# Side-chain replacements in a minibinder for a LexA DNA binding domain-containing protein

The target was a LexA DNA binding domain-containing protein from Enterobacteriaceae.

Target sequence: MEERKPLTDRQQQVLNALVDFHNMHGYPPTYTELAALIGVASGNAAFEHLRALVKKGYITIASGTARGIKVIGVNDTLALDEAEQVIRALLEGEESSADLAQEWLKRRGSAA

Starting binder sequence: SAAEDVRELRRLQRRLERSVRRLARAKARGEDVREARRRVIRSAAIFLLYLLQASARGLSPRIVRRFFRAIVALVQRARRILAAPPQ

Computed backbone of the complex, before any changes:
């Protein structure tokens, strides 16, 4: 697992809001929706909070996409299929199966 | 919260443990193990995915590693059950 710089309490609140919204809706919030979730005045103000999370490696943001915020390691339906592939490799007893699981974790963290 | 994530991870671990026990019983009885095998895979995959989500929410790396090791150990136990000679 890559070591990441710890979040401040406020940054943790922002990350939690992103994760909770995605768990509820199946997609990330827009900047305007995030602003409402974290109690700031505008999408630009919300974006400034996101810069620290990007720098620390907790999220990525796809340019040109309205819902481009991606929390590293948080799901889509394809992630379950990938997790099943990792488990099958472990079940078959391949020597590198724990290493494959570690690589899978890294790829989810760098999915830009 | 971290406490909520640890509680859910413990629940998922118990679910995986039950699926491995079910596999062991099916194998010992000489039954077709395909369904029990699928349940182990599914339970372990859901556990792993939740662990990654908890890691993304900032669950400490030490706790993440502990649960990851539990997943690996339980799946390797299932592997040994499946590899055993037929009864």
């Amino acid at each position: 697992m890559e070591e990441r710089k710890p979040l401040t309490d406020r940054q943790q609140q922002v990350l939690n809001a992103l994760v909770d919204f995605h768990n509820m809706h199946g997609y990330p919030p827009t900047y305007t929706e995030l602003a409402a979730l974290i109690g700031v005045a505008s999408g630009n103000a919300a974006f400034e909070h996101l810069r620290a999370l990007v720098k620390k490696g907790y999220i990525t943001i796809a340019s040109g996409t309205a819902r481009g915020i991606k929390v590293i390691g948080v799901n889509d339906t394809l992630a379950l299929d990938e997790a099943e592939q990792v488990i099958r490799a472990l079940l078959e007893g391949e020597e590198s199966s724990a290493d494959l699981a570690q690589e899978w974790l890294k790829r989810r963290g760098s999915a830009a | 919260s971290a406490a909520e994530d640890v509680r859910e991870l413990r629940r998922l671990q118990r679910r995986l443990e039950r699926s491995v026990r079910r596999l062991a019983r099916a194998k010992a009885r000489g039954e077709d193990v395909r369904e029990a095998r699928r349940r182990v895979i599914r339970s372990a995959a859901i556990f792993l995915l939740y662990l990654l989500q908890a890691s993304a929410r900032g669950l400490s790396p030490r706790i993440v590693r502990r649960f990851f090791r539990a997943i690996v150990a339980l799946v390797q136990r299932a592997r040994r059950i499946l590899a055993a000679p037929p009864q």

All structures and binding outcomes described here are computer predictions, not measurements.

Round 1. A44K/A56D was expected to weaken binding relative to the parent, the best design so far, which here was the starting binder. In the binder's second helix, A44 had rested against target I87, while A56 had only grazed a patch including target L15, V71 and I72. The variant could not be placed reliably on the target. Introducing charges beside nonpolar side chains may have been costly, although the two effects could not be separated. The parent was kept.

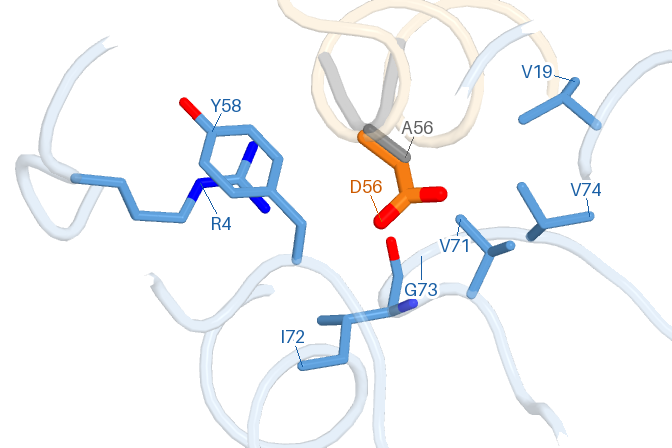
A56D laid onto the parent's pose, with the old side chain gray, the new one orange, and target residues including R4, Y58, V71 and I72 blue. Each close-up shows one of several predicted models, with close polar atoms joined by dashes; the text follows the consensus of the predictions, so the two can differ.

Round 2. For R79H, the predicted verdict was neutral for binding. R79, in the binder's third helix, had lain against target L91 and G93. Histidine kept both contacts and added a hydrogen bond to the backbone of target L91. The extra bond brought no evident advantage, and arginine stayed.

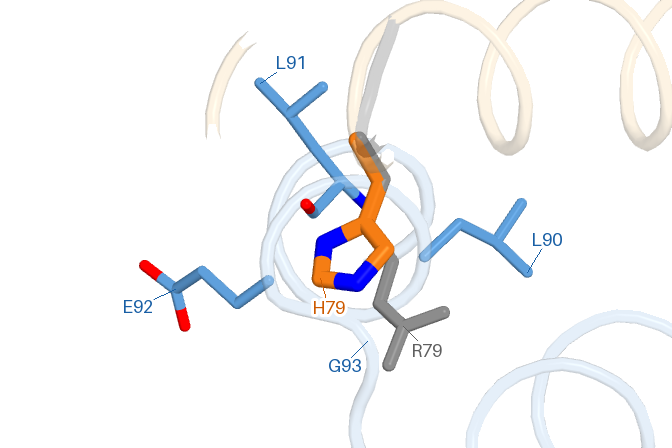
R79H beside target L90, L91, E92 and G93, with the parent laid onto the new pose.

Round 3. With A44L/L52W applied, modelled binding was reduced. Binder A44 had touched target I87, and binder L52, two turns along the same helix, had met target W104 and L105. No dependable arrangement emerged for the variant, which was set aside. Both replacements were hydrophobic but larger than the originals, so crowding at either site was a plausible cause.

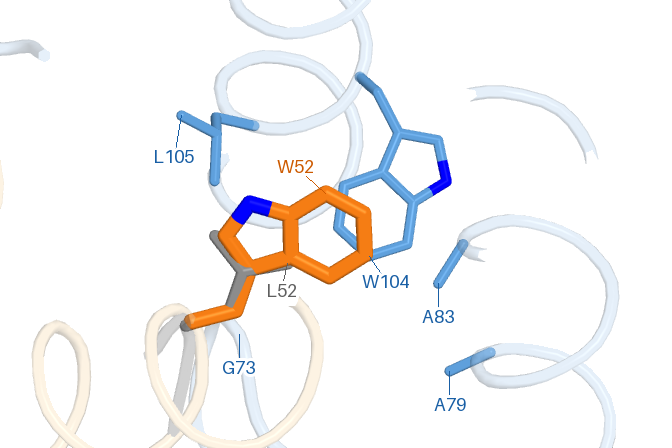
L52W on the parent's pose, near target A79, A83, W104 and L105.

Round 4. According to the prediction, the L48S/R57M variant bound worse than the parent. Binder L48 had nestled among target A83, V86 and W104, while binder R57 had touched target V19 and made a backbone-mediated hydrogen bond with target Q12. The variant's position was uncertain. A small, polar serine would probably fill the leucine's hydrophobic site poorly, but the pairing left the cause open. Neither replacement was retained.

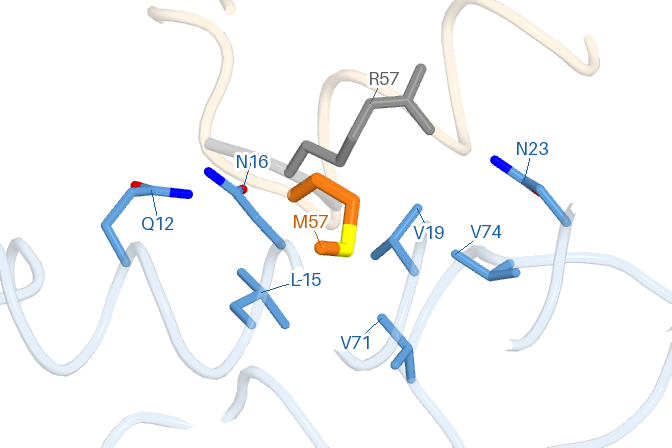
R57M on the parent's pose, near target Q12, L15, N16 and V19.

Round 5. The A45F variant was predicted to associate with the target less readily than the parent, and was dropped. The methyl group of binder A45 had fitted against target A83 and E84, whereas phenylalanine yielded no well-defined complex. This single replacement suggested that the two helices approached too closely here to admit an aromatic ring.

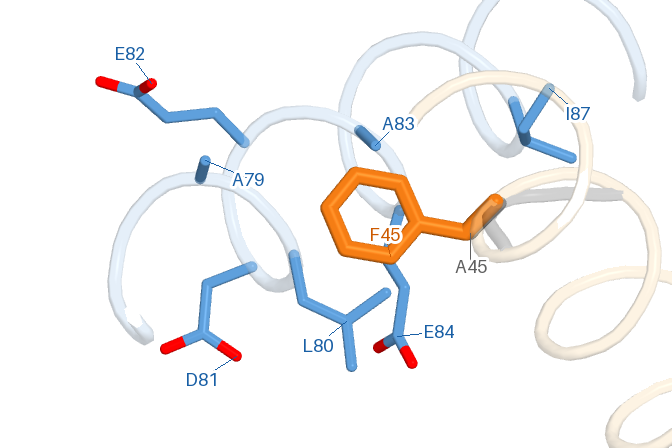
A45F on the parent's pose, among target L80, A83, E84 and I87.

Round 6. I46Y was expected to leave binding as it was. I46, in the binder's second helix, had only brushed target L80, and tyrosine did the same. The position apparently lay at the margin of the interface, where a larger, more polar side chain had room but little to gain. The parent was unchanged.

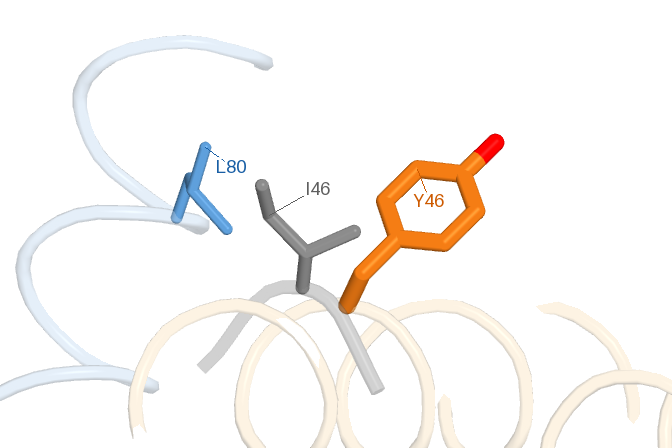
I46Y beside target L80.

Round 7. The computed verdict on A45N was that it destabilized binding. Alanine's fit against target A83 and E84 gave way to a complex with no trustworthy geometry. Asparagine is much smaller than phenylalanine, so even modest growth may have been too much, perhaps with an added cost for burying a polar amide. Alanine stayed.

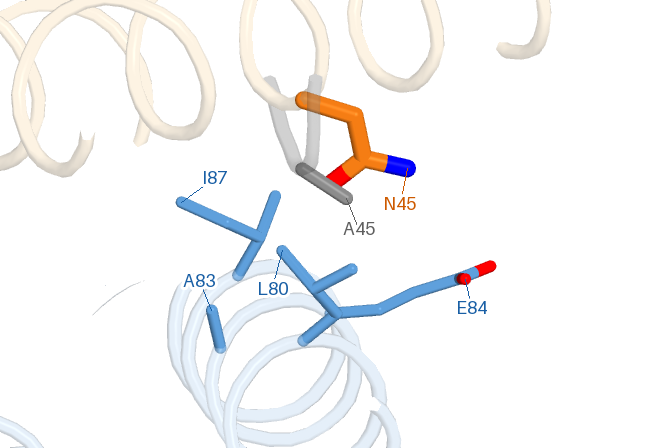
A45N with target L80, A83, E84 and I87.

Round 8. With V75I/L82W in place, predicted binding was reduced. In the binder's third helix, V75 had contacted target I87, L90 and L91, and L82 had also leaned on target L91. The variant's contacts could not be assigned with confidence. One or both larger side chains may have overfilled an already well-covered hydrophobic patch, and the pair was discarded.

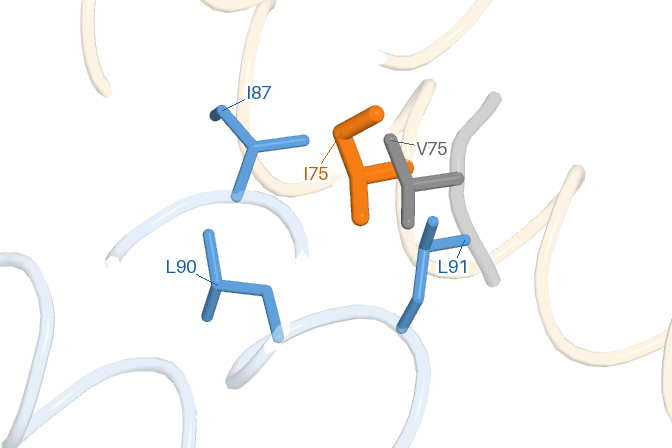
V75I against target I87, L90 and L91.

Round 9. The prediction had the A44L/I46L variant binding less well than the parent, which was retained. Binder A44 had sat against target I87 and binder I46 had skimmed target L80, but the variant found no reliable placement. Since position 46 had tolerated tyrosine, and every enlargement of A44 had accompanied a loss, leucine at 44 was the likelier cause, though it was not tested alone.

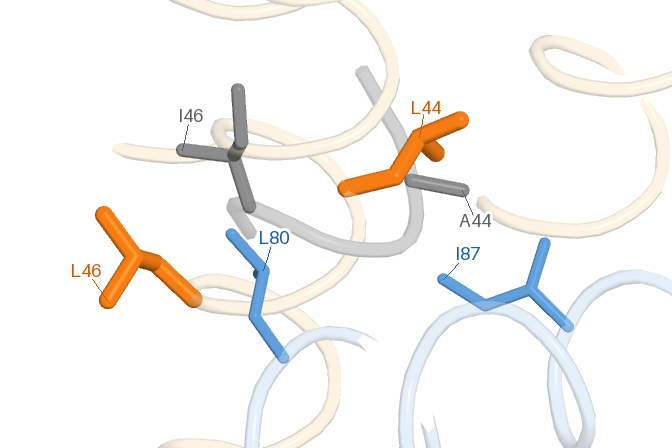
A44L/I46L with target L80 and I87.

Round 10. The R57K variant was modelled as associating about as readily as the parent. Lysine preserved the positive charge but lost arginine's interactions with target Q12 and V19, and found no lasting partner of its own. Those interactions therefore seemed to contribute little, a reminder that a contact can be present without being needed. Arginine remained.

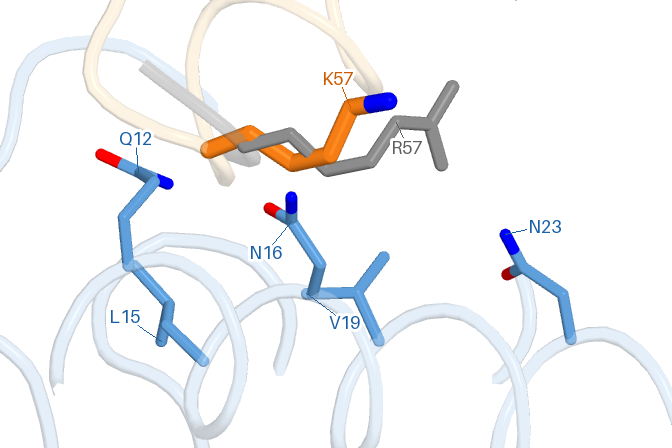
R57K near target Q12, L15, N16, V19 and N23.

Round 11. A45W/R57Q was expected to weaken binding. In the parent, A45 had faced target A83 and E84, and R57 had reached target Q12 and V19; the variant had no convincing bound arrangement. Tryptophan was the more probable cause, because two smaller replacements at binder position 45 had each been unfavorable alone, while position 57 had seemed dispensable. The parent stood.

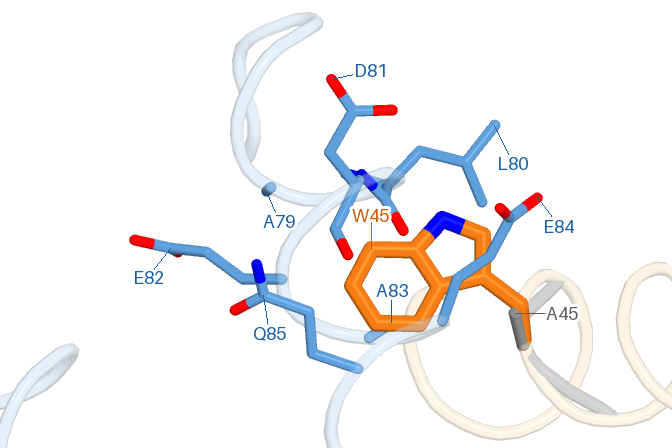
A45W on the parent's pose, among target A79, L80, A83 and E84.

Round 12. For R42A/A44G, the predicted effect on binding was stabilizing. Alanine at binder position 42 gave up a salt bridge to target E84 and made no steady contact, while glycine at 44 only grazed target I87. That isoleucine also changed partners, from binder I41 to binder L48. Removing the methyl group may have let the helices settle differently, and an exposed salt bridge is often worth little in water, but neither replacement could be credited alone. The variant became the parent.

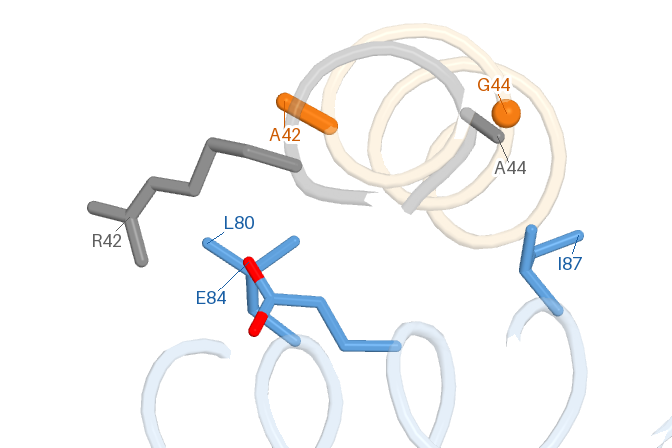
R42A/A44G with target L80, E84 and I87.

Round 13. With I41V applied to the new parent, computed binding was maintained. I41, in the binder's second helix, had contacted target E84, R88 and L91; valine, one carbon smaller, kept only the first two. The loss may have mattered little because other binder residues also covered target L91. Isoleucine was kept.

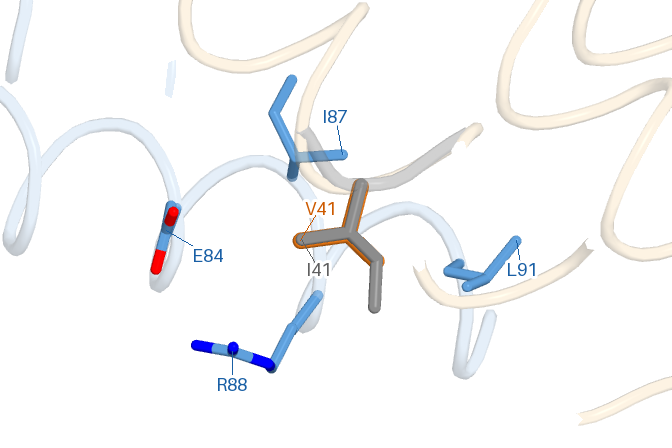
I41V beside target E84, I87, R88 and L91, with the parent laid onto the new pose.

Round 14. According to the prediction, the R79H variant bound better than the parent, and it was carried forward. As in round 2, histidine kept arginine's contacts with target L91 and G93 and hydrogen-bonded to the L91 backbone, but it now touched target E92 as well. The compact ring may have suited the end of the target helix better once R42A/A44G was present, although such similar contacts did not fully explain the different outcomes.

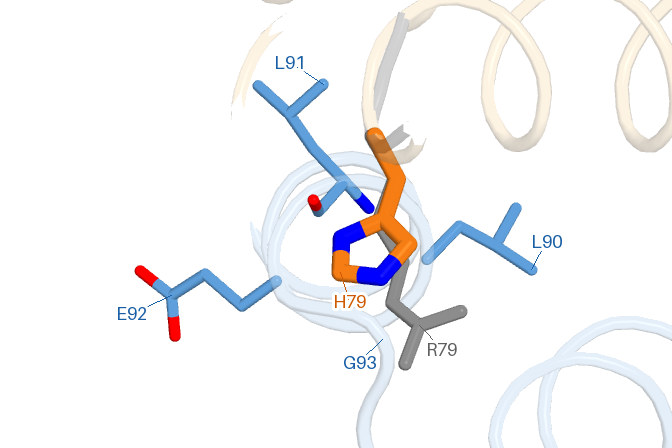
R79H with target L90, L91, E92 and G93, the parent superimposed on the new pose.

Round 15. The L52A/R65Q variant was predicted to associate far more readily than the parent. Binder L52 had contacted target W104, L105 and R108; alanine kept W104 and R108, while binder L51 took over L105. In the binder's third helix, R65 had lacked a stable partner, whereas glutamine hydrogen-bonded to target Q102. Binder S55 also came against target G109 and bonded to its backbone. A smaller residue at 52 may have allowed a closer approach while the amide at 65 supplied a polar match, but their shares were not separated. Both entered the parent.

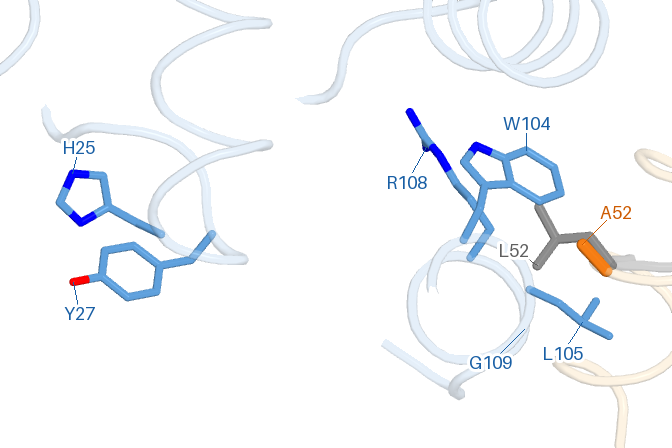
L52A near target W104, L105, R108 and G109.

Round 16. L49N was expected to leave binding essentially unchanged. Like leucine, asparagine at this position in the binder's second helix lay against target A79 and L80. Tolerance of a polar residue of similar size suggested a partly exposed site that did not depend strongly on hydrophobic burial. Leucine was retained.

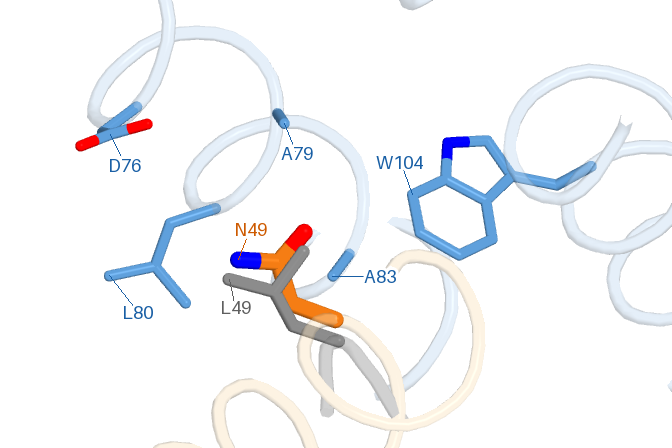
L49N with target D76, A79, L80, A83 and W104.

Round 17. The modelled verdict on L49V/I71F was destabilizing for binding. Valine kept leucine's contacts with target A79 and L80 and added target W104. In the binder's third helix, I71 had scarcely reached target I87, whereas phenylalanine pressed on target I87 and L90. Elsewhere, however, binder R37, L48 and V72 lost their packing against target L91, I87 and L90, respectively. The ring may have displaced better-fitting neighbors, though an effect of the valine could not be excluded. The pair was not adopted.

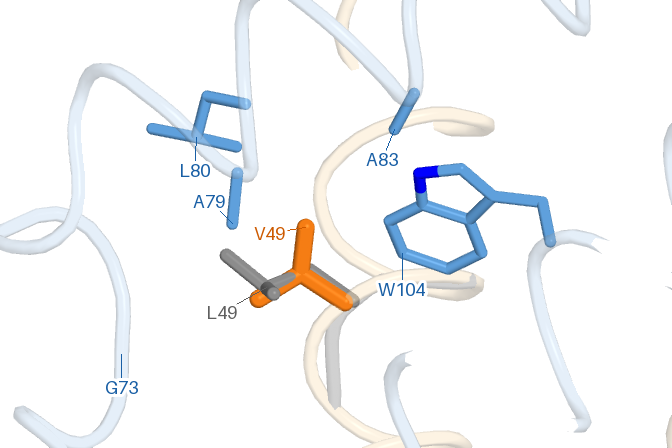
L49V near target A79, L80, A83 and W104, with the parent laid onto the new pose.

The best design of the series was the variant from round 15. It carried R42A/A44G/L52A/R65Q/R79H, had a confidently modelled interface, and was predicted to bind far better than the starting binder.

Final binder sequence: SAAEDVRELRRLQRRLERSVRRLARAKARGEDVREARRRVIASGAIFLLYLAQASARGLSPRIVQRFFRAIVALVQRAHRILAAPPQ

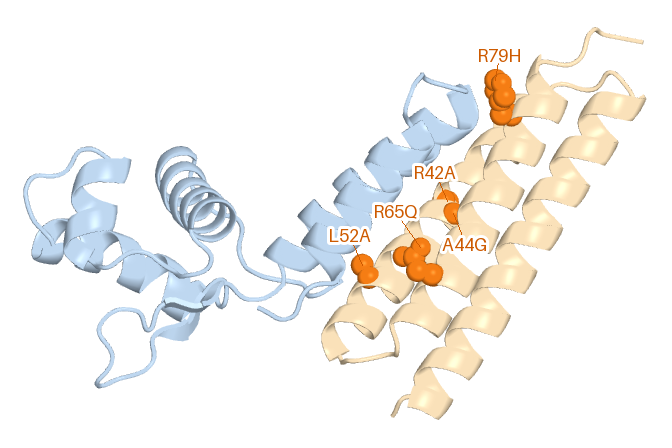
The whole final complex, with the target pale blue, the binder pale orange, and side chains that differ from the start as orange spheres.

The predictions favored a binder whose second and third helices covered two helical stretches of the target. Against the first, from target A83 to L91, the best design placed medium-sized aliphatic side chains: I41, L48, V72, V75 and L82. Against the second, from target A101 to R108, it placed L48, L51, A52 and the aromatic F68. Polar binder residues completed the interface with hydrogen bonds, H79 to the backbone of target L91, S55 to the backbone of target G109, and Q65 to target Q102. Binder positions 41, 46, 49 and 57 each tolerated a replacement, and the salt bridge from position 42 was not required.

Where the helices appeared to meet most closely, the predictions favored small binder residues: alanine at 45 and, on the evidence of paired replacements, glycine at 44 and alanine at 52. The clearest thing to avoid was a larger residue at 45. Less certainly, because the changes came in pairs, the predictions also disfavored bulk or charge at 44, a small polar residue at 48, and larger side chains at 52, 71, 75 or 82.